Designing a nanobody against a LysR family transcriptional regulator

The site on this gammaproteobacterial LysR family regulator poses an awkward chemical problem. Much of it is helical surface made of alanine, glycine and larger aliphatic residues, with polar groups scattered around the edges. A binder has to cover the nonpolar part closely without stranding polar atoms away from water.

Target sequence: MKTDLNDLYYFVKVVQHGGFASASREIDIPKSKLSRRILLLEERLGVRLINRNTRQFDVTELGREYYHQCQNMILGAEAAQQVIERNQAEPCGAV

Starting nanobody: QVQLVESGGGSVQPGGSLRLSCVVSGYTFSDLYIGWFRQVPGKGLEWVSGINPSSGSTYYADSVKGRFTISQDNAKNTVYLQMNSLKPEDTAMYYCAALSFSSRGRPFDQYWGKGTQVTVSS

Folding the sequences together gives this model.
């Protein structure tokens, strides 16, 4: 498959946390990688999602629409991850 | 190996209905997040709907809310997408995908089916 769903996740986290630095800290992915992966996503979609011509973090109008659409997918994925994390609150490898 | 096999695609007239199926094997079904995606040639991949089998929670893109229903049959490790009131704009290759969250905070693993074509035209 040509689309990597992790790129949608990275995009959602960058918008959710208001910037690349904040998202980088939250999901432990280097800021430069987040920026590069989101640029590739934009190229694949043929649109700009993040405005890189401003000094402050700014999401384009299409970027906000796309974020809303991806957010629902990510909510489901995070709920599944939350179930896994609850199971891992017990000693890891104790199976 | 994790495998996803879609079926149920076909051609229908506008206003018609189709039911897609995605059979999942090779992983604990309740530990996956399962979603439907679609792609029109020359356009990017669009998320359509998703389900968390462990909680039963369902999620929809705005473009399909009220027309599409995602559901599951845990005994058959199967996810369904009931598509009603189909429009020509729904014409696409429909893919089933599963997301698996590994420990260690790594990016999730993703598994894809080969797709099933849906064509809505008179």
């Amino acid at each position: 498959m040509k689309t990597d769903l992790n790129d949608l996740y990275y995009f959602v986290k960058v918008v959710q946390h208001g910037g690349f630095a904040s998202a980088s800290r939250e999901i432990d992915i280097p800021k430069s990688k987040l920026s590069r992966r989101i640029l590739l996503l934009e190229e694949r979609l043929g649109v700009r999602l993040i405005n890189r011509n401003t000094r402050q973090f700014d999401v384009t109008e299409l970027g906000r629409e796309y974020y809303h659409q991806c957010q629902n997918m990510i909510l489901g994925a995070e709920a599944a991850q939350q179930v896994i994390e609850r199971n891992q609150a017990e000693p890891c490898g104790a199976v | 190996q994790v495998q996803l096999v879609e079926s149920g695609g076909g051609s229908v007239q506008p206003g018609g209905s189709l039911r897609l199926s995605c059979v999942v094997s090779g992983y604990t079904f309740s530990d996956l997040y399962i979603g439907w995606f679609r792609q029109v040639p020359g356009k990017g991949l669009e998320w359509v709907s998703g389900i968390n089998p462990s909680s039963g929670s369902t999620y929809y893109a705005d473009s399909v809310k009220g027309r599409f229903t995602i559901s599951q049959d845990n005994a058959k490790n199967t996810v369904y997408l009931q598509m009603n009131s189909l429009k020509p704009e729904d014409t696409a290759m429909y893919y089933c995908a599963a997301l698996s969250f590994s420990s260690r905070g790594r990016p999730f693993d993703q598994y894809w089916g080969k797709g099933t074509q849906v064509t809505v035209s008179s």

All structures and effects on binding described here were computed, and none was measured. Residues are numbered sequentially along each chain, without an antibody numbering scheme. Every change was made in the binder, on the running best of the moment.

1. The first variant combined Y33K and P107S. Tyr33, in CDR1, lay against the target's Gly76 and Ala77 and hydrogen-bonded to its Met73 backbone, while Pro107, in CDR3, grazed target Asn6 and Tyr10. The prediction placed the pair far below the running best. No reliable complex emerged. A charge on that nonpolar patch was probably costly, though the two changes could not be separated.

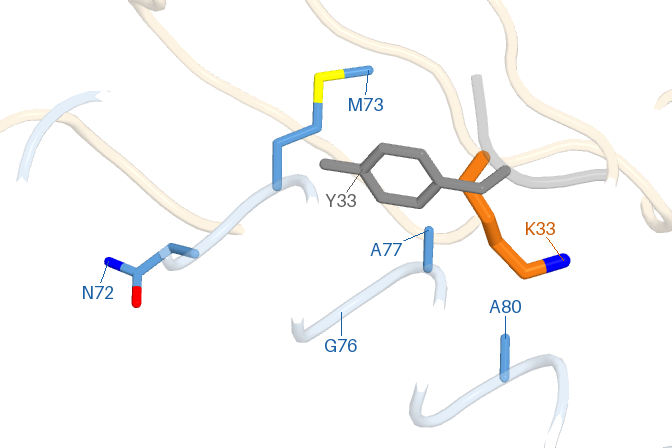
Y33K near target Met73, Gly76 and Ala77, with the old side chain in gray, the new one in orange and target residues in blue. In every panel, a dashed line is a polar contact in that particular model; only those that persist from model to model count as bonds in the text.

2. Y33H came with F108I, which replaced a CDR3 ring resting on target Leu5, Asn6 and Tyr9. The predicted effect on affinity was severely detrimental. The binding mode was uncertain, and shrinking two aromatic side chains together may have left too little surface covered.

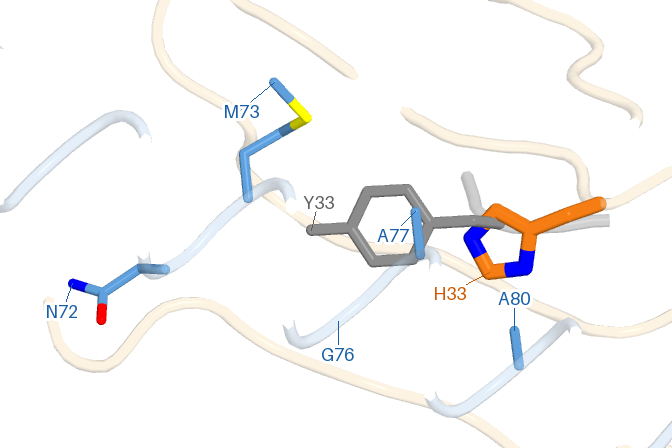
Y33H beside target Met73, Gly76 and Ala77.

3. F101Y and Q110S both altered CDR3. Phe101 covered target Ala77, Ala80, Gln81 and Ile84, and Gln110 hydrogen-bonded to target Asp4 and the Leu5 backbone. Computed affinity stood below that of the running best. With no dependable pose, it was unclear whether the added hydroxyl or serine's short reach was responsible.

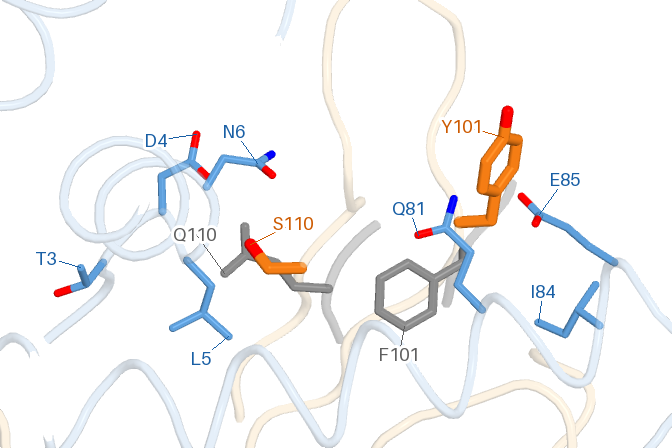
F101Y and Q110S with target Asp4, Leu5, Gln81 and Ile84.

4. N52I replaced a CDR2 asparagine that touched target Ala80. With it in place, the binder was predicted to outperform the running best. Ile52 covered both Ala79 and Ala80, and the binder's Phe108 gained contact with target Ala77. Alanine methyl groups offer an amide no hydrogen bonds, so a branched hydrocarbon plausibly suited them better. The change was carried forward.

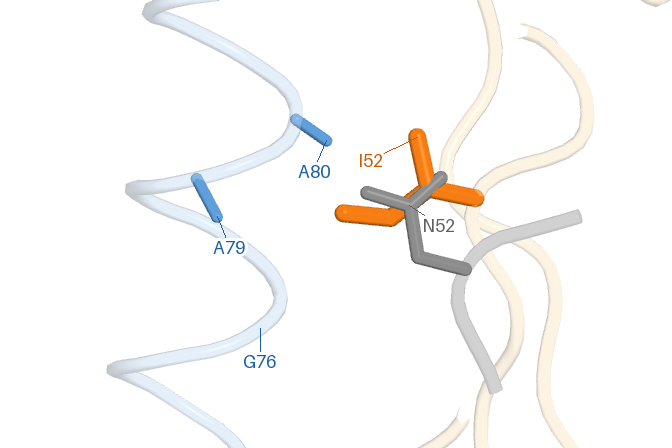
N52I against target Ala79 and Ala80.

5. The next variant carried I52S, L99E and P107A. Ile52 sat on the target's alanine pair, Leu99 of CDR3 on target Leu5, and Pro107 now against target Asn6, Tyr9 and Tyr10. Modelling put it far below the running best. It could not be placed with confidence. A carboxylate against leucine was an obvious suspect, but all three changes removed nonpolar surface.

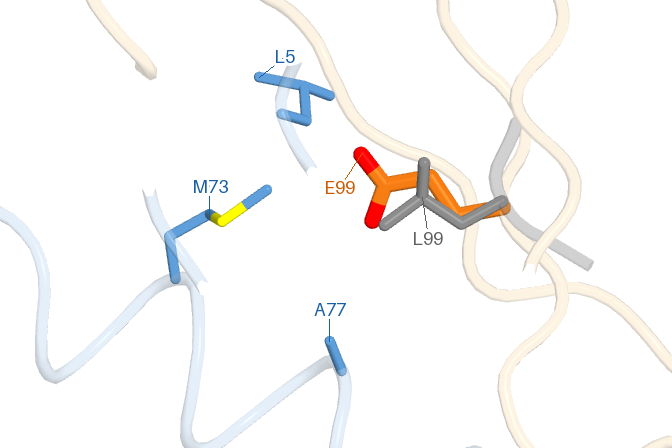
L99E, overlaid on the earlier design's pose, with target Leu5, Met73 and Ala77.

6. P107K, on its own, replaced the proline lying against target Asn6, Tyr9 and Tyr10. The expected effect on affinity was detrimental. The new lysine came close to the target's Lys33, so repulsion between like charges may have counted against it in this pose.

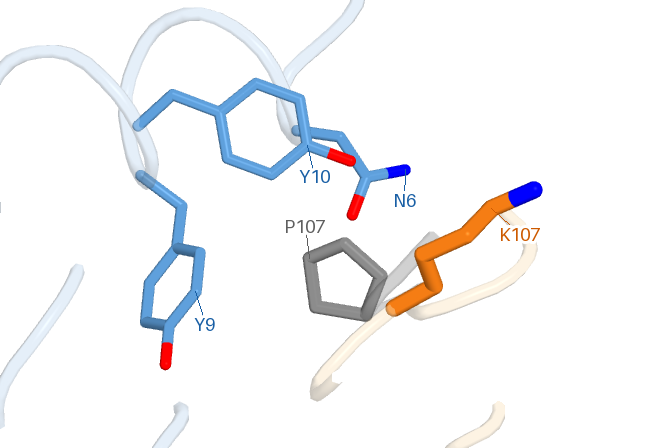
P107K near target Asn6, Tyr9 and Tyr10.

7. Y33N exchanged the ring, which by then covered target Gly76, Ala77 and Ala80, for a small amide. Predicted affinity stood far below that of the running best. No trustworthy pose was found. As a lone change, it showed that this position mattered, probably because glycine and alanine leave a shallow surface that a broad ring can fill.

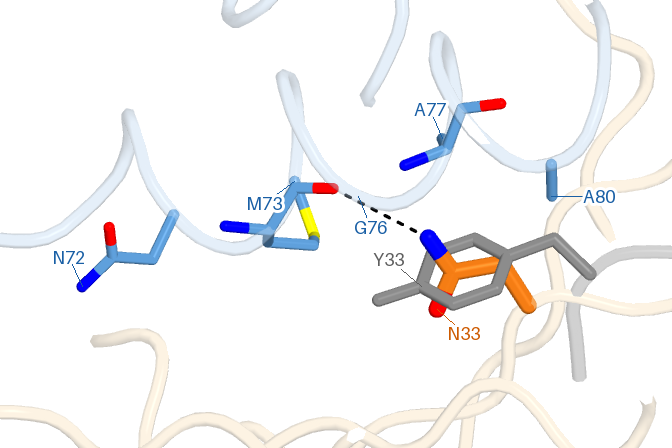
Y33N beside target Gly76, Ala77 and Ala80.

8. Y33F removed the hydroxyl from that same ring, and Q110N shortened the glutamine bonded to target Asp4 and Leu5. With both in place, the modelled binder outperformed the running best. Phe33 kept the three contacts and added packing on target Met73. Asn110 still touched Leu5 but lacked both hydrogen bonds, and the binder's Phe108 left target Ala77. Nonpolar packing may have outweighed these losses, although neither change was isolated. Both were kept.

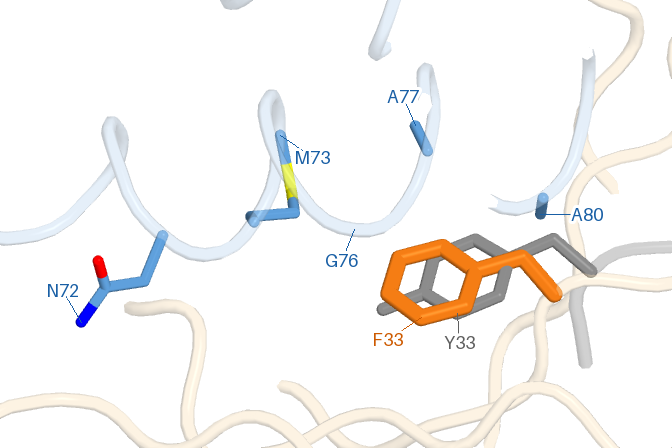
Y33F with target Met73, Gly76, Ala77 and Ala80.

9. R106S removed a CDR3 arginine that only brushed target Asn6. The calculation placed it about level with the running best. Serine was similarly peripheral, skimming target Asn6 and Tyr10, so there was apparently little to lose. Arginine stayed.

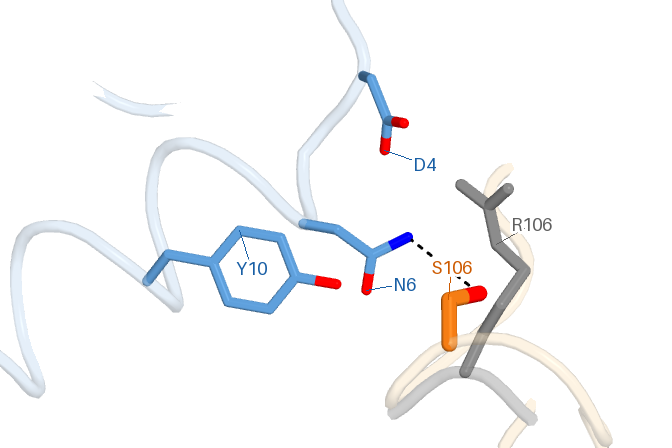
R106S near target Asp4, Asn6 and Tyr10.

10. D31L, L99I and R106T came together. Asp31, in CDR1, was just within reach of target Ile84, Leu99 rested on target Leu5, and Arg106 skirted target Asn6. Essentially no effect on affinity was expected. Leu31 packed on Ile84, Ile99 stayed on Leu5, Thr106 met target Tyr9, and the binder's Asn110 gained a hydrogen bond to target Asp4. The contacts did not explain the lack of gain, and nothing was retained.

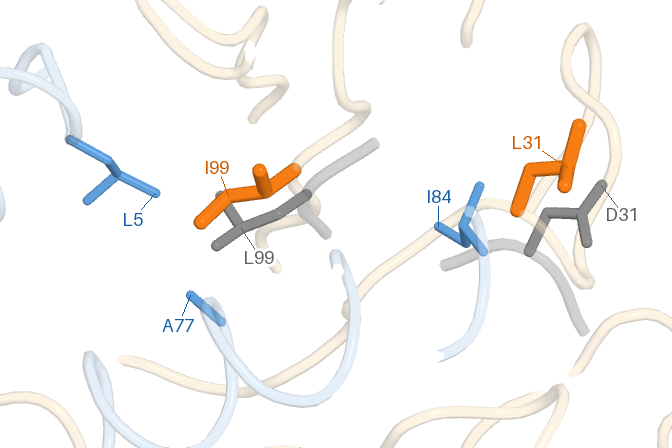
L99I and D31L with target Leu5, Ala77 and Ile84.

11. Y59N and S102P were combined with P107K. Tyr59, in CDR2, touched target Gly76, Ser102 in CDR3 had no stable partner, and Pro107 lay on target Asn6 and Tyr9. Computed affinity stood above that of the running best. Asn59 hydrogen-bonded to the target's Asn72 backbone. Lys107 packed on target Tyr9 and hydrogen-bonded to target Gln81 and, through its own backbone, to Asn6. The binder's Phe108 also reached target Ile74 and Ala77. Pro102 made no steady contact but may have reshaped the loop. Since lysine alone had fared worse, its setting seemed to matter, and no single change could take the credit. All three were carried forward.

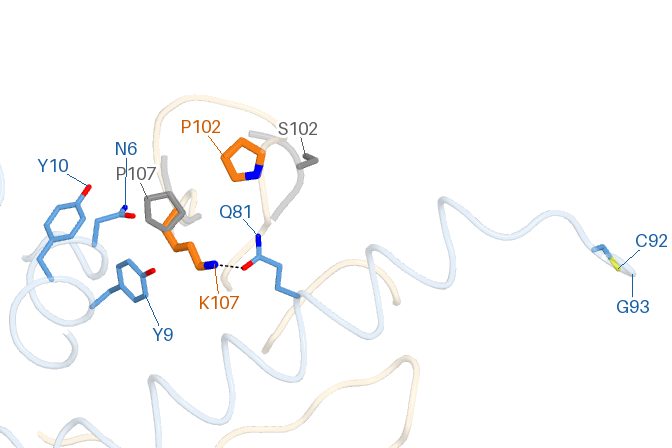
P107K and S102P with target Asn6, Tyr9, Tyr10 and Gln81.

12. F33S replaced the ring over target Gly76, Ala77 and Ala80. With serine there, the binder was predicted to underperform the running best by a wide margin. The complex was poorly defined. As with asparagine, a small polar side chain probably left the patch uncovered.

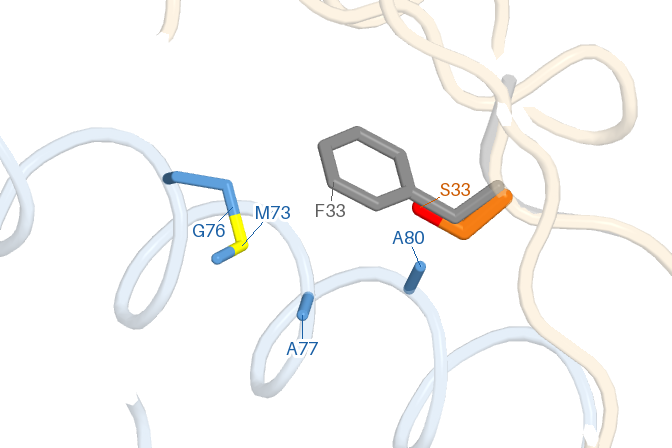
F33S, overlaid on the earlier design's pose, with target Gly76, Ala77 and Ala80.

13. D31Y, F101Q and R106S were tried together. Asp31 touched target Ile84, Phe101 spanned target Ala77, Ala80, Gln81 and Ile84, and Arg106 now formed a salt bridge with target Asp4. The prediction put the variant far below the running best. Tyr31 kept the Ile84 contact, but Gln101 held only Gln81, Ser106 had no lasting partner, and the binder's Phe33 lost target Ala80. Removing the ring at 101 was a likely cause, perhaps compounded by the broken salt bridge.

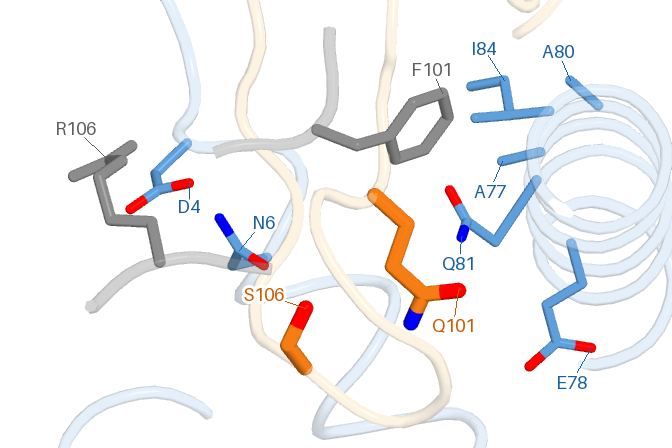
F101Q and R106S with target Asp4, Ala77, Ala80, Gln81 and Ile84.

14. S54K lengthened a CDR2 serine at the fringe of target Val83, Ile84 and Asn87. No appreciable effect on affinity was expected. Lysine packed against all three, while the salt bridge from binder Arg106 to target Asp4 disappeared. The two may have cancelled, or both may have mattered little. Serine remained.

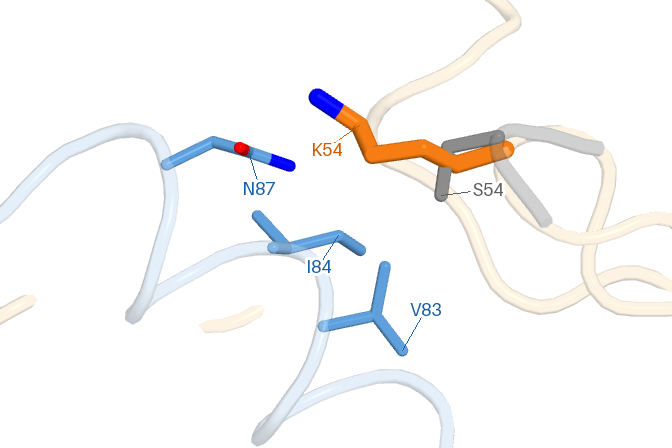
S54K beside target Val83, Ile84 and Asn87.

15. L32D put a carboxylate in place of a CDR1 leucine that scarcely reached target Ile84. Modelled affinity stood far below that of the running best. There was no convincing pose, and so slight a contact could not explain the drop. Leucine may have supported the loop carrying the binder's Phe33, or the charge may have been unwelcome near this nonpolar surface.

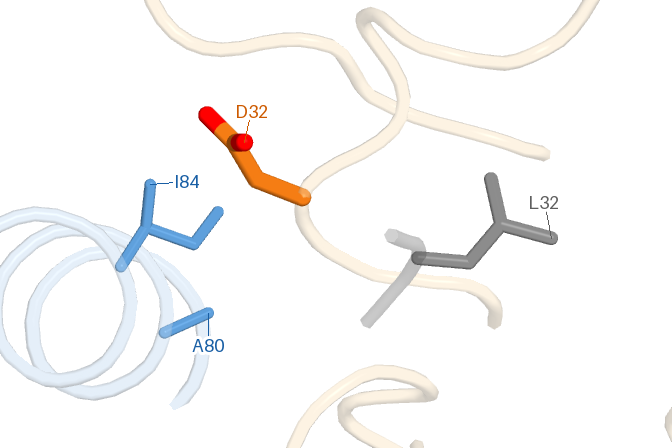
L32D near target Ala80 and Ile84.

16. N59Y was paired with F101Y. Asn59 was bonded to the target's Asn72 backbone, and Phe101 covered the helix from target Ala77 to Ile84. With both changes, the binder was predicted to roughly match the running best. Tyr59 returned to target Gly76. Tyr101 kept most of the ring's packing and hydrogen-bonded to the Ala77 backbone. Tyrosine thus seemed tolerable at 101 here, which cast some suspicion on Q110S in the third variant. Neither change was adopted.

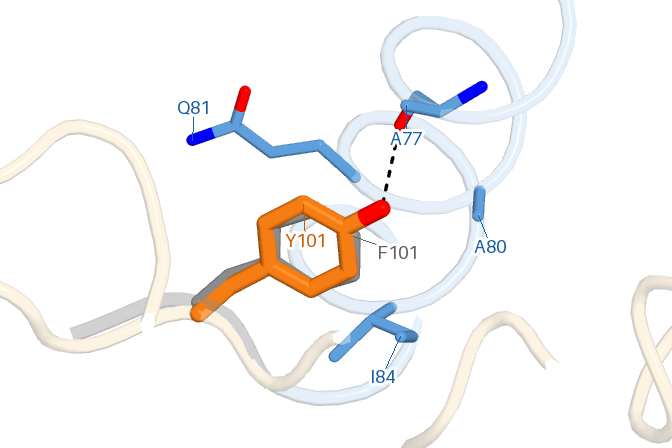
F101Y against target Ala77, Ala80, Gln81 and Ile84.

17. I52L moved the branch point of the side chain lying on target Ala79 and Ala80. The calculation placed it below the running best. Leucine kept Ala80 but gave up Ala79, reaching toward target Val83 and Ile84. The two residues are isomers, so shape probably decided it, with branching near the backbone fitting the alanine pair better.

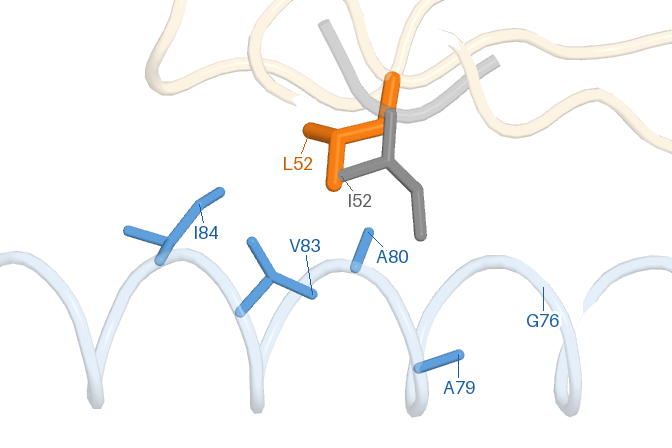
I52L with target Ala79, Ala80, Val83 and Ile84.

18. I52M, R106Y and F108W came together. Ile52 covered the alanine pair, Arg106 paired with target Asp4, and Phe108 touched target Leu5, Asn6, Tyr9, Ile74 and Ala77. The predicted effect on affinity was detrimental. Met52 lost Ala79, as leucine had, and Tyr106 found no stable partner. Trp108 left Leu5 and hydrogen-bonded to target Gln81, while the binder's Lys107 lost both its hydrogen bonds and its hold on Tyr9. The larger ring may have displaced its neighbour, but any of the three changes could have contributed.

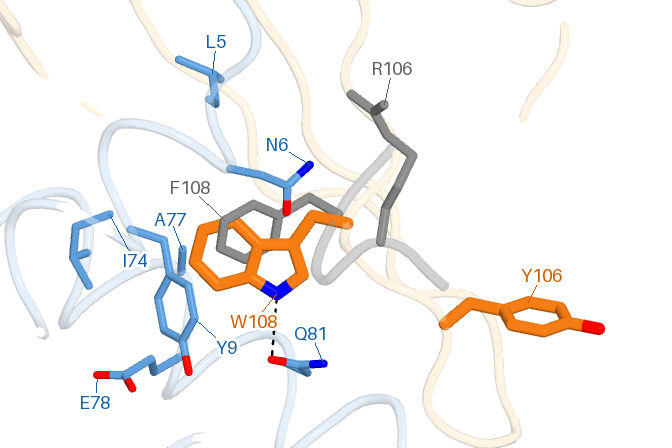
F108W and R106Y with target Asp4, Leu5, Tyr9, Ile74 and Gln81.

The best design overall was variant 11, carrying Y33F, N52I, Y59N, S102P, P107K and Q110N. It was predicted to bind far better than the starting nanobody, with moderate confidence in the modelled interface.

Final sequence: QVQLVESGGGSVQPGGSLRLSCVVSGYTFSDLFIGWFRQVPGKGLEWVSGIIPSSGSTNYADSVKGRFTISQDNAKNTVYLQMNSLKPEDTAMYYCAALSFPSRGRKFDNYWGKGTQVTVSS

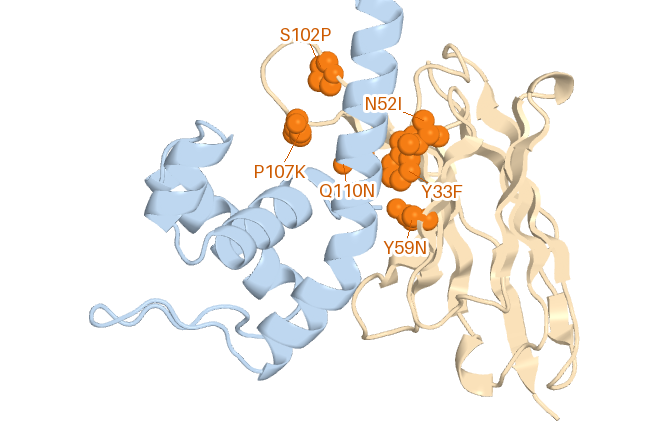
The final complex, with the target in pale blue, the binder in pale orange and side chains that differ from the start as orange spheres.

For this target, the predictions favored close nonpolar cover of the helix from Met73 to Ile84. In the binder, that meant a large, hydrophobic ring at 33, isoleucine at 52 and phenylalanine or possibly tyrosine at 101. Leu32 was worth keeping despite its slight contact. Around target Leu5, the favored design used an aliphatic residue at 99 and phenylalanine at 108, supported by framework Phe37 and Trp112, while framework Trp47 covered target Asn72 and Met73.

Polar binder residues fitted where they had partners: Asn59 at the target's Asn72 backbone, Lys107 at Asn6 and Gln81, Asn110 at the Leu5 backbone and Arg106 at Asp4. None was shown to help on its own. The predictions argued against small polar residues at 33, aspartate at 32, leucine at 52 and lysine at 107 without its accompanying changes. Less directly, they disfavored charge at 33 or 99, losing the ring at 101 and resizing the one at 108. Extra contacts at binder positions 31 and 54 brought no predicted gain.